The target is a response regulator of citrate/malate metabolism from Actinomycetes, possibly a single domain of it.

Target sequence: MQTAELVRDALHSADDDLSATECAASTGLSRVSARRYLEHFAESGTAEVRLKYGTAGRPERRYHWIGT

Starting nanobody, numbered sequentially like the target: QVQLVEYGGGSVQAGGYLRLSCVASGSLSSFKFMGWYRQAPGKERELVASIFRRGGTLYADSVKGRFTISRDNAKNTVYLQMNSLKPEDTAVYYCAALRLGEEFRLYWGQGTQVTVSS

Predicted starting complex, target first:
Amino acid sequence: MQTAELVRDALHSADDDLSATECAASTGLSRVSARRYLEHFAESGTAEVRLKYGTAGRPERRYHWIGT
Amino acid sequence: QVQLVEYGGGSVQAGGYLRLSCVASGSLSSFKFMGWYRQAPGKERELVASIFRRGGTLYADSVKGRFTISRDNAKNTVYLQMNSLKPEDTAVYYCAALRLGEEFRLYWGQGTQVTVSS
Repeated sequence: MQTAELVRDALHSADDDLSATECAASTGLSRVSARRYLEHFAESGTAEVRLKYGTAGRPERRYHWIGT
Repeated sequence: QVQLVEYGGGSVQAGGYLRLSCVASGSLSSFKFMGWYRQAPGKERELVASIFRRGGTLYADSVKGRFTISRDNAKNTVYLQMNSLKPEDTAVYYCAALRLGEEFRLYWGQGTQVTVSS
């Protein structure tokens, strides 16, 4: 299985959204690798980025599966 | 604090089967996902299977079609049914969980040894 398919399946299986850290943990990938594929899906339009504003300064990027 | 305890490890011959259990000290609904990882001697820990809070599952390619992850929310337990075991499946198997909320803490069990002899 290609790594891209693993990341896509994680987004689809989560049924809500994932951060790069959550994606990495659930797939066994490094955070850098998971983020790379998540950003690719966001750029291609199959995932959307949602910003989560919390108590920390910089908002967290969360990825949500759109599909086709 | 969350405690995860693995059960069901052991030794089997190739082609055999085992079922691992992971009992959590709290409700499974408090985790975004739970999963099974394994580490063979001299290798990095790798994902085996994950199950998300709403039931979605993931599997490593090496175990697809042979292993099944499932859960029983009433018993706060996640299972790994391992069929058609191969010597390459020999490893320490760890249960892990990621807690929901602002703190992303991966909790780990102590591990259980699975040994598959040819």

All structures and effects here come from comparing computer predictions, and none is measured.

What F104Y in the binder's CDR3 does, basically, is leave predicted binding as it was. F104 has no stable partner, whereas the tyrosine lies against target E60 and hydrogen-bonds to it. Binder E103 gains a salt bridge to target K52, while binder T57 loses its backbone hydrogen bond to target S13. Gains and losses may cancel, and the starting design remains the incumbent.

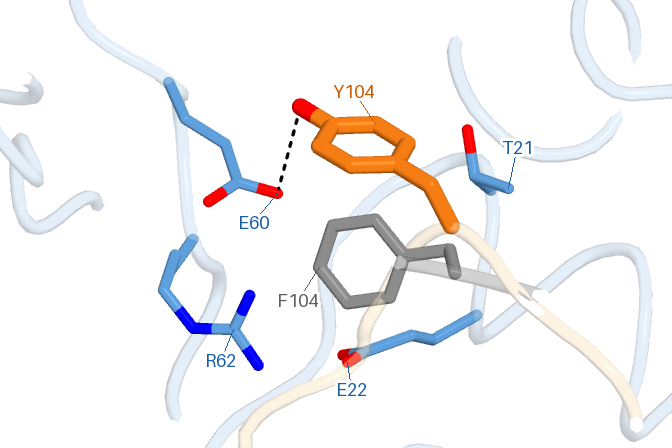
F104Y near target T21, E22, E60 and R62, with the old side chain gray, the new one orange and target residues blue. The close-ups each come from a single predicted structure, whose polar contacts are dashed; the text follows the consensus of the predictions, so the two can differ.

Per the model, S29D in CDR1 probably does not alter affinity for the target. Neither serine nor aspartate holds a contact here, so the added charge appears to have nothing to act on. The mutation is not kept.

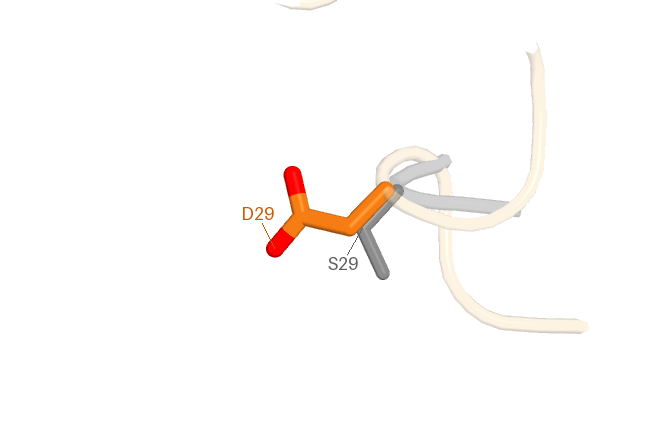
S29D, with no target residue near enough to draw.

With K32E in CDR1 and F104Y, the binder is predicted to bind far less avidly, and the model cannot place it reliably. Binder K32 forms a salt bridge with target D16, hydrogen-bonds to the backbone of target D17 and rests against target E22. Since F104Y alone is neutral, the charge reversal is the likely cause: glutamate would be repelled by this acidic patch, despite nearby target R62.

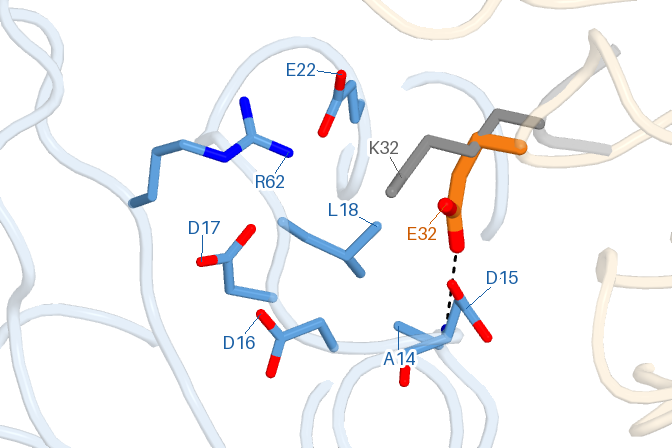
K32E among target D15, D16, D17, E22 and R62.

The L58Y mutation in CDR2 compromises predicted affinity. The leucine sits against helical target residues D9, A10 and T27. Tyrosine keeps T27, hydrogen-bonds to its backbone and reaches target L6, but gives up D9 and A10. The ring seems to fit this surface less well, even with the added hydrogen bond.

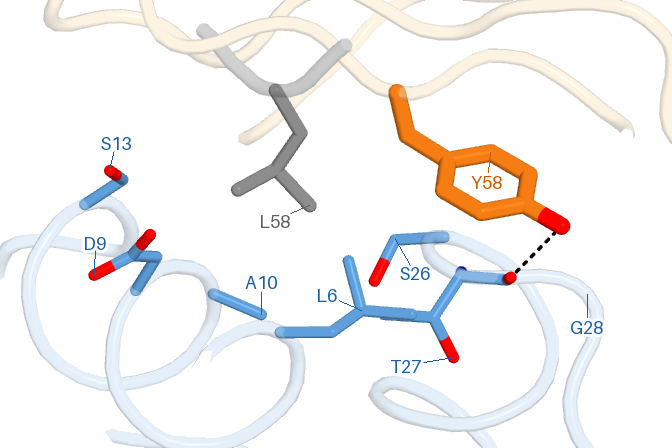
L58Y beside target L6, D9, A10 and T27.

What L98I in CDR3 does, basically, is reduce modelled binding. Both isomers lie against target E22, so the contacts offer no explanation for the loss.

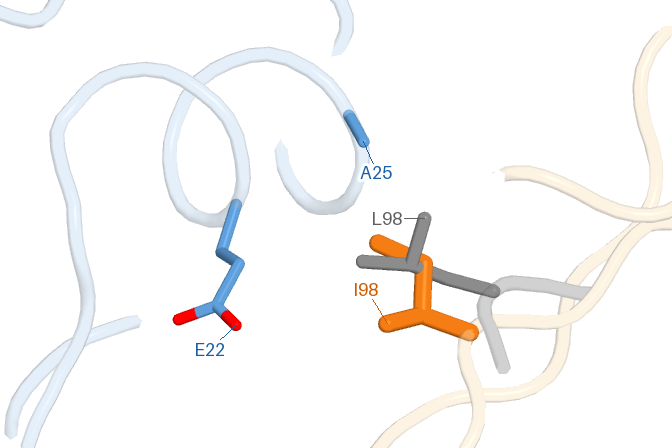
L98I next to target E22 and A25.

Per the model, G56N with L58R, both in CDR2, probably lowers affinity sharply. No dependable binding geometry emerges. Binder G56 only grazes target S13, but asparagine may restrict the loop, and arginine brings a long, charged side chain to the spot where leucine meets target A10 and T27. Either could be responsible.

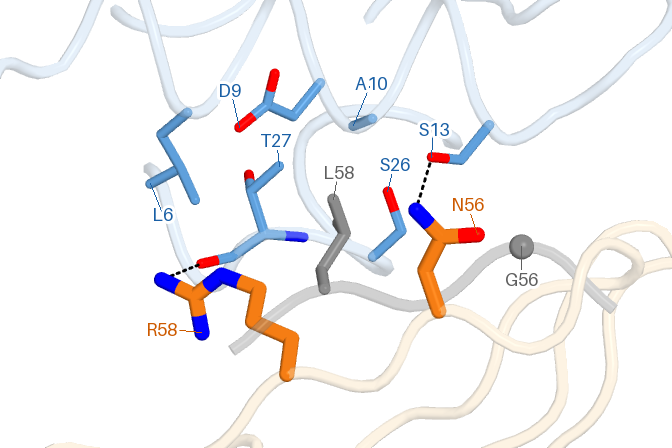
L58R and G56N with target D9, A10, S13 and T27.

With F104R, the binder may well bind just as before, according to the prediction. Where phenylalanine has no lasting contact, arginine merely brushes target T21 and E60. The salt bridge from binder E103 to target K52 appears again, and again brings no net benefit. The incumbent is unchanged.

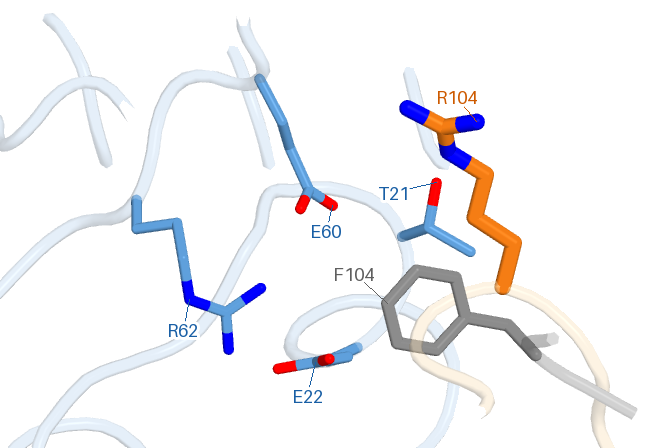
F104R near target T21, E22 and E60.

The F52M mutation in CDR2 severely compromises predicted affinity, leaving the binder's placement uncertain. The phenylalanine covers target S13, A14 and S26. These small side chains plausibly form a shallow bed for a broad, rigid ring, which flexible methionine cannot fill in the same way.

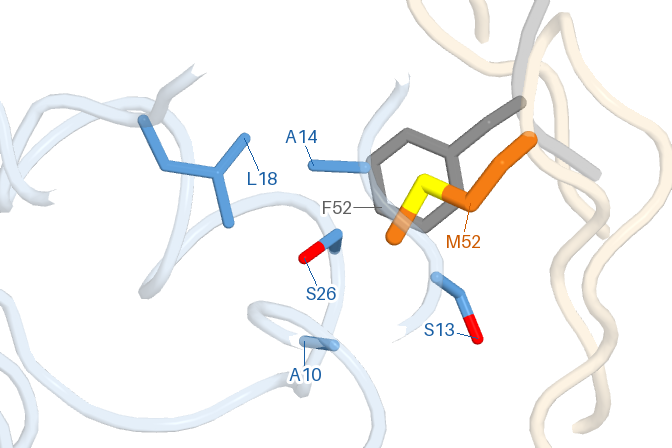
F52M with target A10, S13, A14 and S26.

What Y59G in CDR2 does, basically, is boost predicted binding by a large margin. The tyrosine only skims target M1 and L6, and glycine holds no contact, so the benefit looks indirect. Binder L47 now meets target G28, binder S50 closes against target S26, and binder F52 extends to target A10, while the bond from binder T57 to target S13 goes. Removing the ring or freeing the backbone may let CDR2 settle better, although some of these shifts also accompany the neutral F104Y. This variant becomes the incumbent.

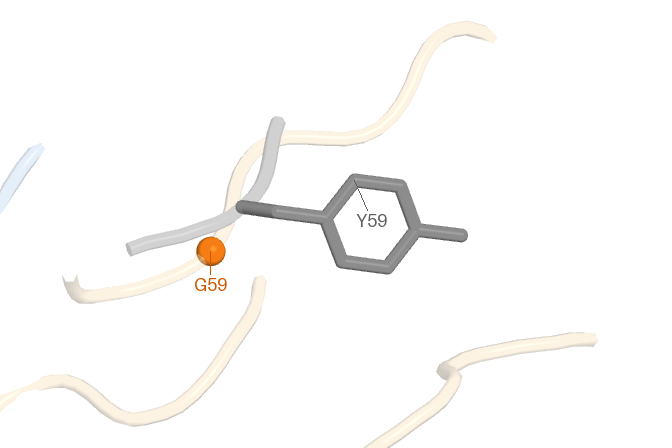
Y59G, with no target residue within drawing range.

Per the model, S29D together with E103P in CDR3 probably lowers affinity relative to the new incumbent. Binder D29 still has no partner, and the proline, replacing an unengaged glutamate, faintly touches target T21 and E22. Binder R54 and T57 gain backbone hydrogen bonds, but binder K32 loses its salt bridge to target E22 and its contact with target L18, and binder L47 leaves target G28. The earlier neutrality of S29D casts suspicion on the proline, which could reshape the loop.

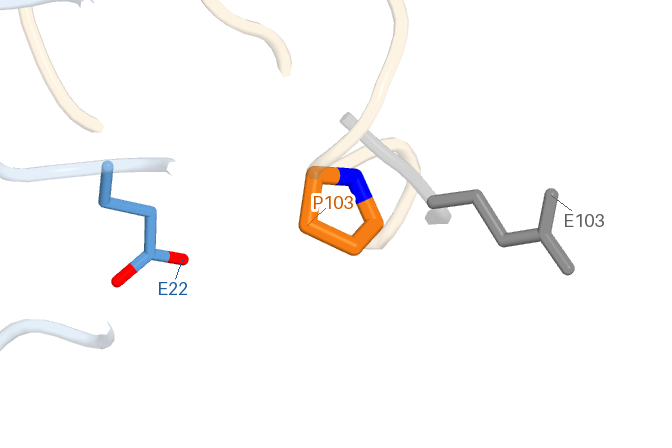
E103P near target E22, with the old binder overlaid on the new pose.

With F52L, the binder is expected to bind far less avidly. Leucine retains target S13 and A14 but no longer reaches target A10 or S26. New hydrogen bonds from binder R54 to the backbone of target H12 and S13 do not compensate. As with methionine, hydrophobicity alone seems insufficient without the span of the ring.

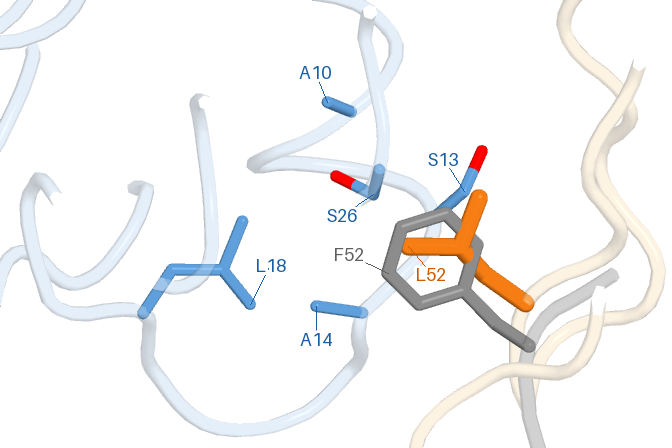
F52L with target A10, S13, A14 and S26.

The F104Q mutation compromises modelled affinity. In this incumbent, unlike the starting design, binder F104 rests on target T21, E22 and A25. Glutamine keeps T21 and hydrogen-bonds to target E60 and, through its backbone, to E22, but abandons A25. Exposed polar bonds compete with water and may be worth less than the ring's packing.

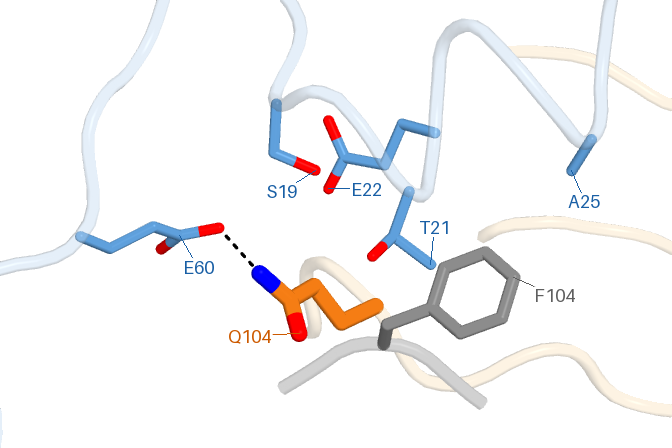
F104Q beside target T21, E22, A25 and E60.

What the reversion G59Y does, basically, when paired with E103P, is reduce predicted binding. The restored tyrosine just brushes target L6, and the proline grazes target T21 and E22. Binder L47, S50 and F52 lose the very contacts they gained with glycine. This fits an indirect role for position 59, though the proline may share the blame.

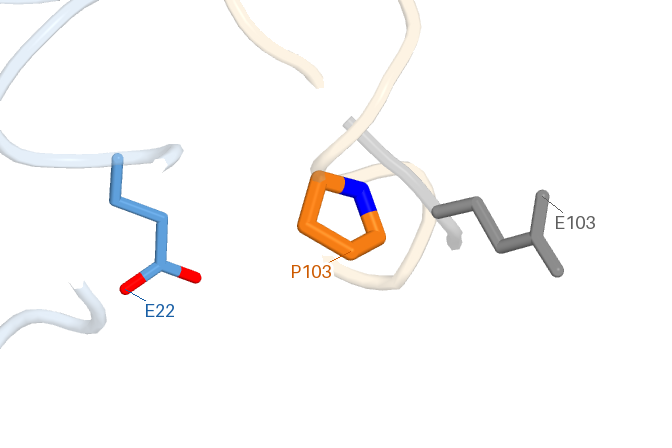
E103P and target E22, with the previous binder superimposed on the new pose.

Per the model, K32N with F52Y probably lowers affinity a great deal. Asparagine forfeits the lysine's salt bridge to target E22 and its hydrogen bond to the target D17 backbone, making only glancing contact with target D15 and E22. Tyrosine keeps a ring at position 52 and hydrogen-bonds to target S26, but loses target A10. Both the missing charge and the added hydroxyl could matter.

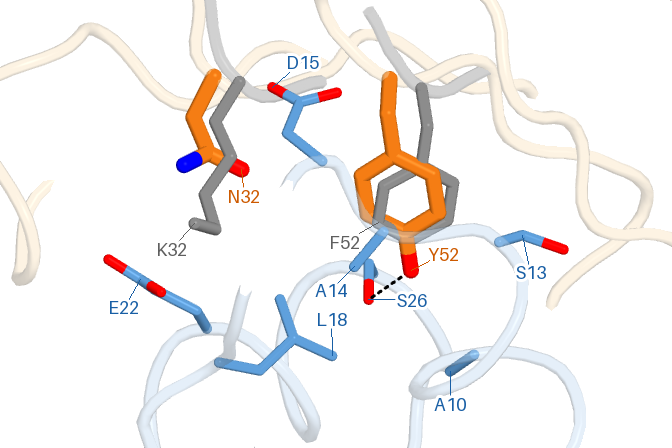
F52Y and K32N with target A10, S13, D15, E22 and S26.

With R53W and L58I in CDR2, the binder may well bind less avidly in the model. Tryptophan cannot reproduce the arginine's salt bridge to target D15 and hardly reaches that residue. Of the leucine's partners, target L6, D9, A10 and T27, isoleucine keeps only A10, perhaps because it branches nearer the backbone. The two losses cannot be separated.

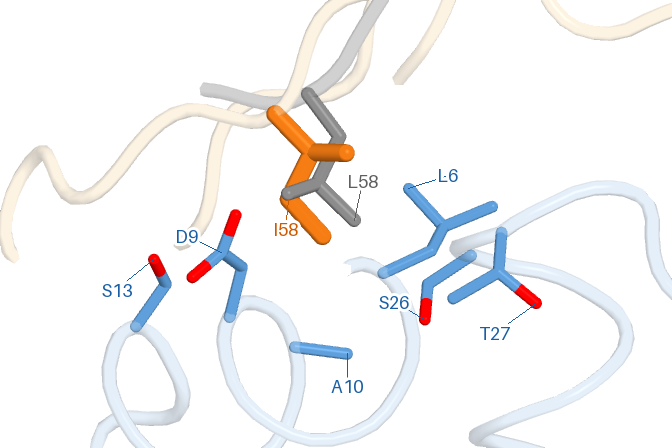
L58I beside target L6, D9, A10 and T27.

The F33Y mutation in CDR1, combined with S50L in CDR2, greatly compromises predicted affinity, and the modelled complex becomes unreliable. Binder F33 lies on target A25 and S26, while binder S50 hydrogen-bonds to the backbone of that same serine. Leucine cannot make this side-chain bond, and both replacements add bulk where room may be scarce.

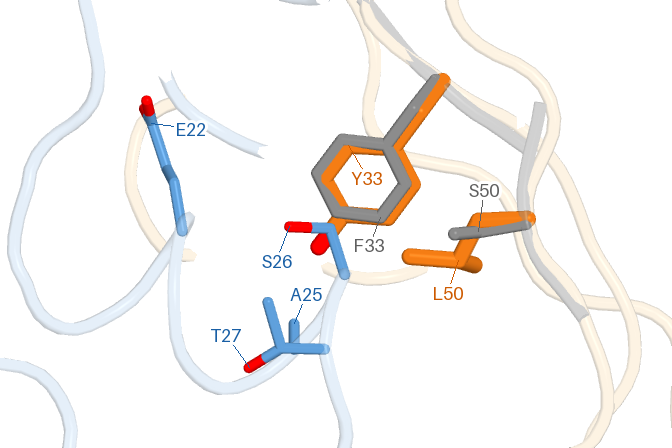
F33Y and S50L near target A25, S26 and T27, with the variant overlaid on the earlier design's pose.

What S29D and L98V do together, basically, is boost predicted binding. Binder D29 again holds no contact. Valine draws back from target E22, binder F33 now lies against that glutamate, and binder K32 loses its salt bridge to it. A shorter side chain may make room for F33, which would fit the lack of benefit from the leucine-sized isoleucine, but L98V is not tested alone. Both mutations pass into the incumbent.

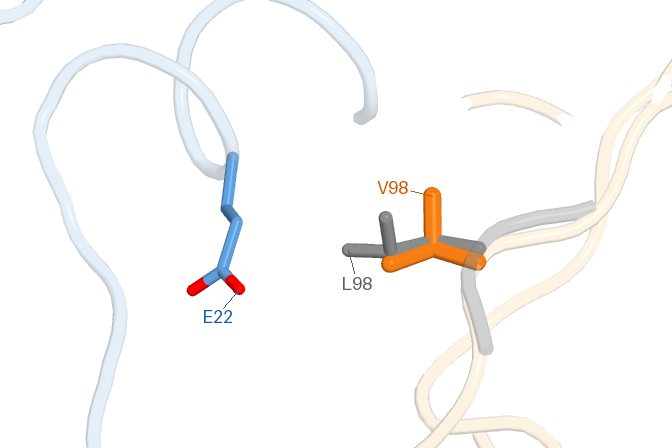
L98V next to target E22.

Per the model, F33M with L100F in CDR3 probably lowers affinity steeply. Methionine keeps target A25 and S26 but loses the ring's contact with target E22, while the new phenylalanine settles on target D15, which leucine only grazes. Binder K32 gains salt bridges to target D16 and E22 but stops packing against target L18 and E22. Lost packing may outweigh the new charge pairs, though neither mutation is isolated.

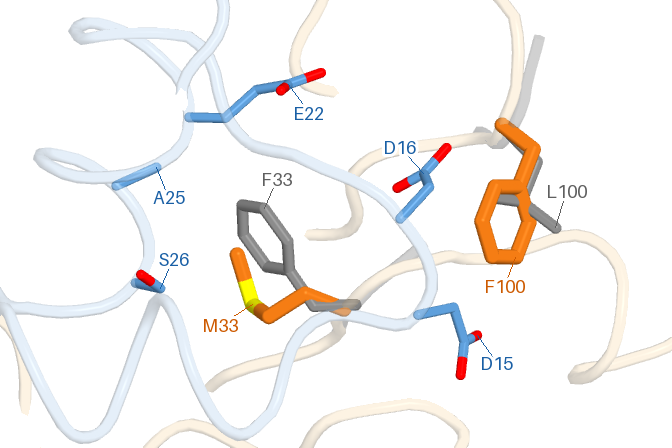
F33M and L100F with target D15, E22, A25 and S26.

The best design overall carries S29D, Y59G and L98V. It has a confidently modelled interface and is predicted to bind far better than the starting nanobody.

Final sequence: QVQLVEYGGGSVQAGGYLRLSCVASGSLDSFKFMGWYRQAPGKERELVASIFRRGGTLGADSVKGRFTISRDNAKNTVYLQMNSLKPEDTAVYYCAAVRLGEEFRLYWGQGTQVTVSS

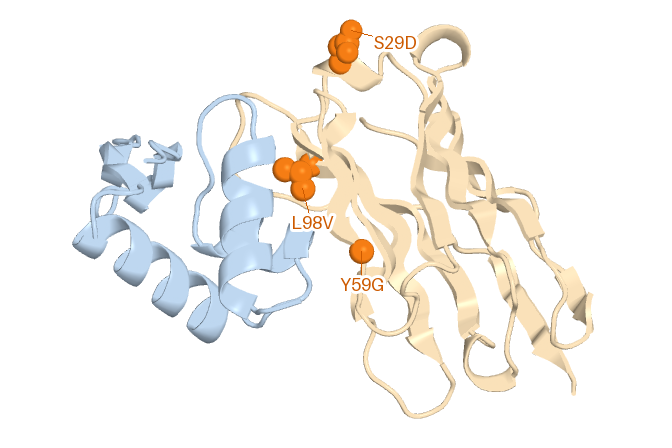
The final complex, with the target pale blue, the binder pale orange and side chains that differ from the start as orange spheres.

The predictions favor a binder that fits closely against the small side chains of this target's helices. Phenylalanine at binder position 52 spans target A10, S13, A14 and S26, and leucine at 58 covers target L6, D9, A10 and T27. Phenylalanines at 33 and 104 lie over target E22 and A25. Binder S50 and framework Y37 donate hydrogen bonds to the backbone of target S26 and A25, respectively, while framework L47 rests on target T27 and G28.

Along the target's acidic loop, the predictions favor positive side chains: binder K32 by the target D17 backbone, and binder R53 and R54 paired with target D15. Small residues do well just off the main contacts, namely glycine at binder position 59 and, with less certainty, valine at 98.

The changes to avoid are methionine or leucine at binder position 52, tyrosine at 58, isoleucine at 98, glutamine at 104 and a negative charge at 32. Proline at 103, extra bulk at 50 and replacements of F33 are also suspect, though they appear only in combinations. Throughout, an extra hydrogen bond or salt bridge tends not to repay the loss of close packing in the predictions.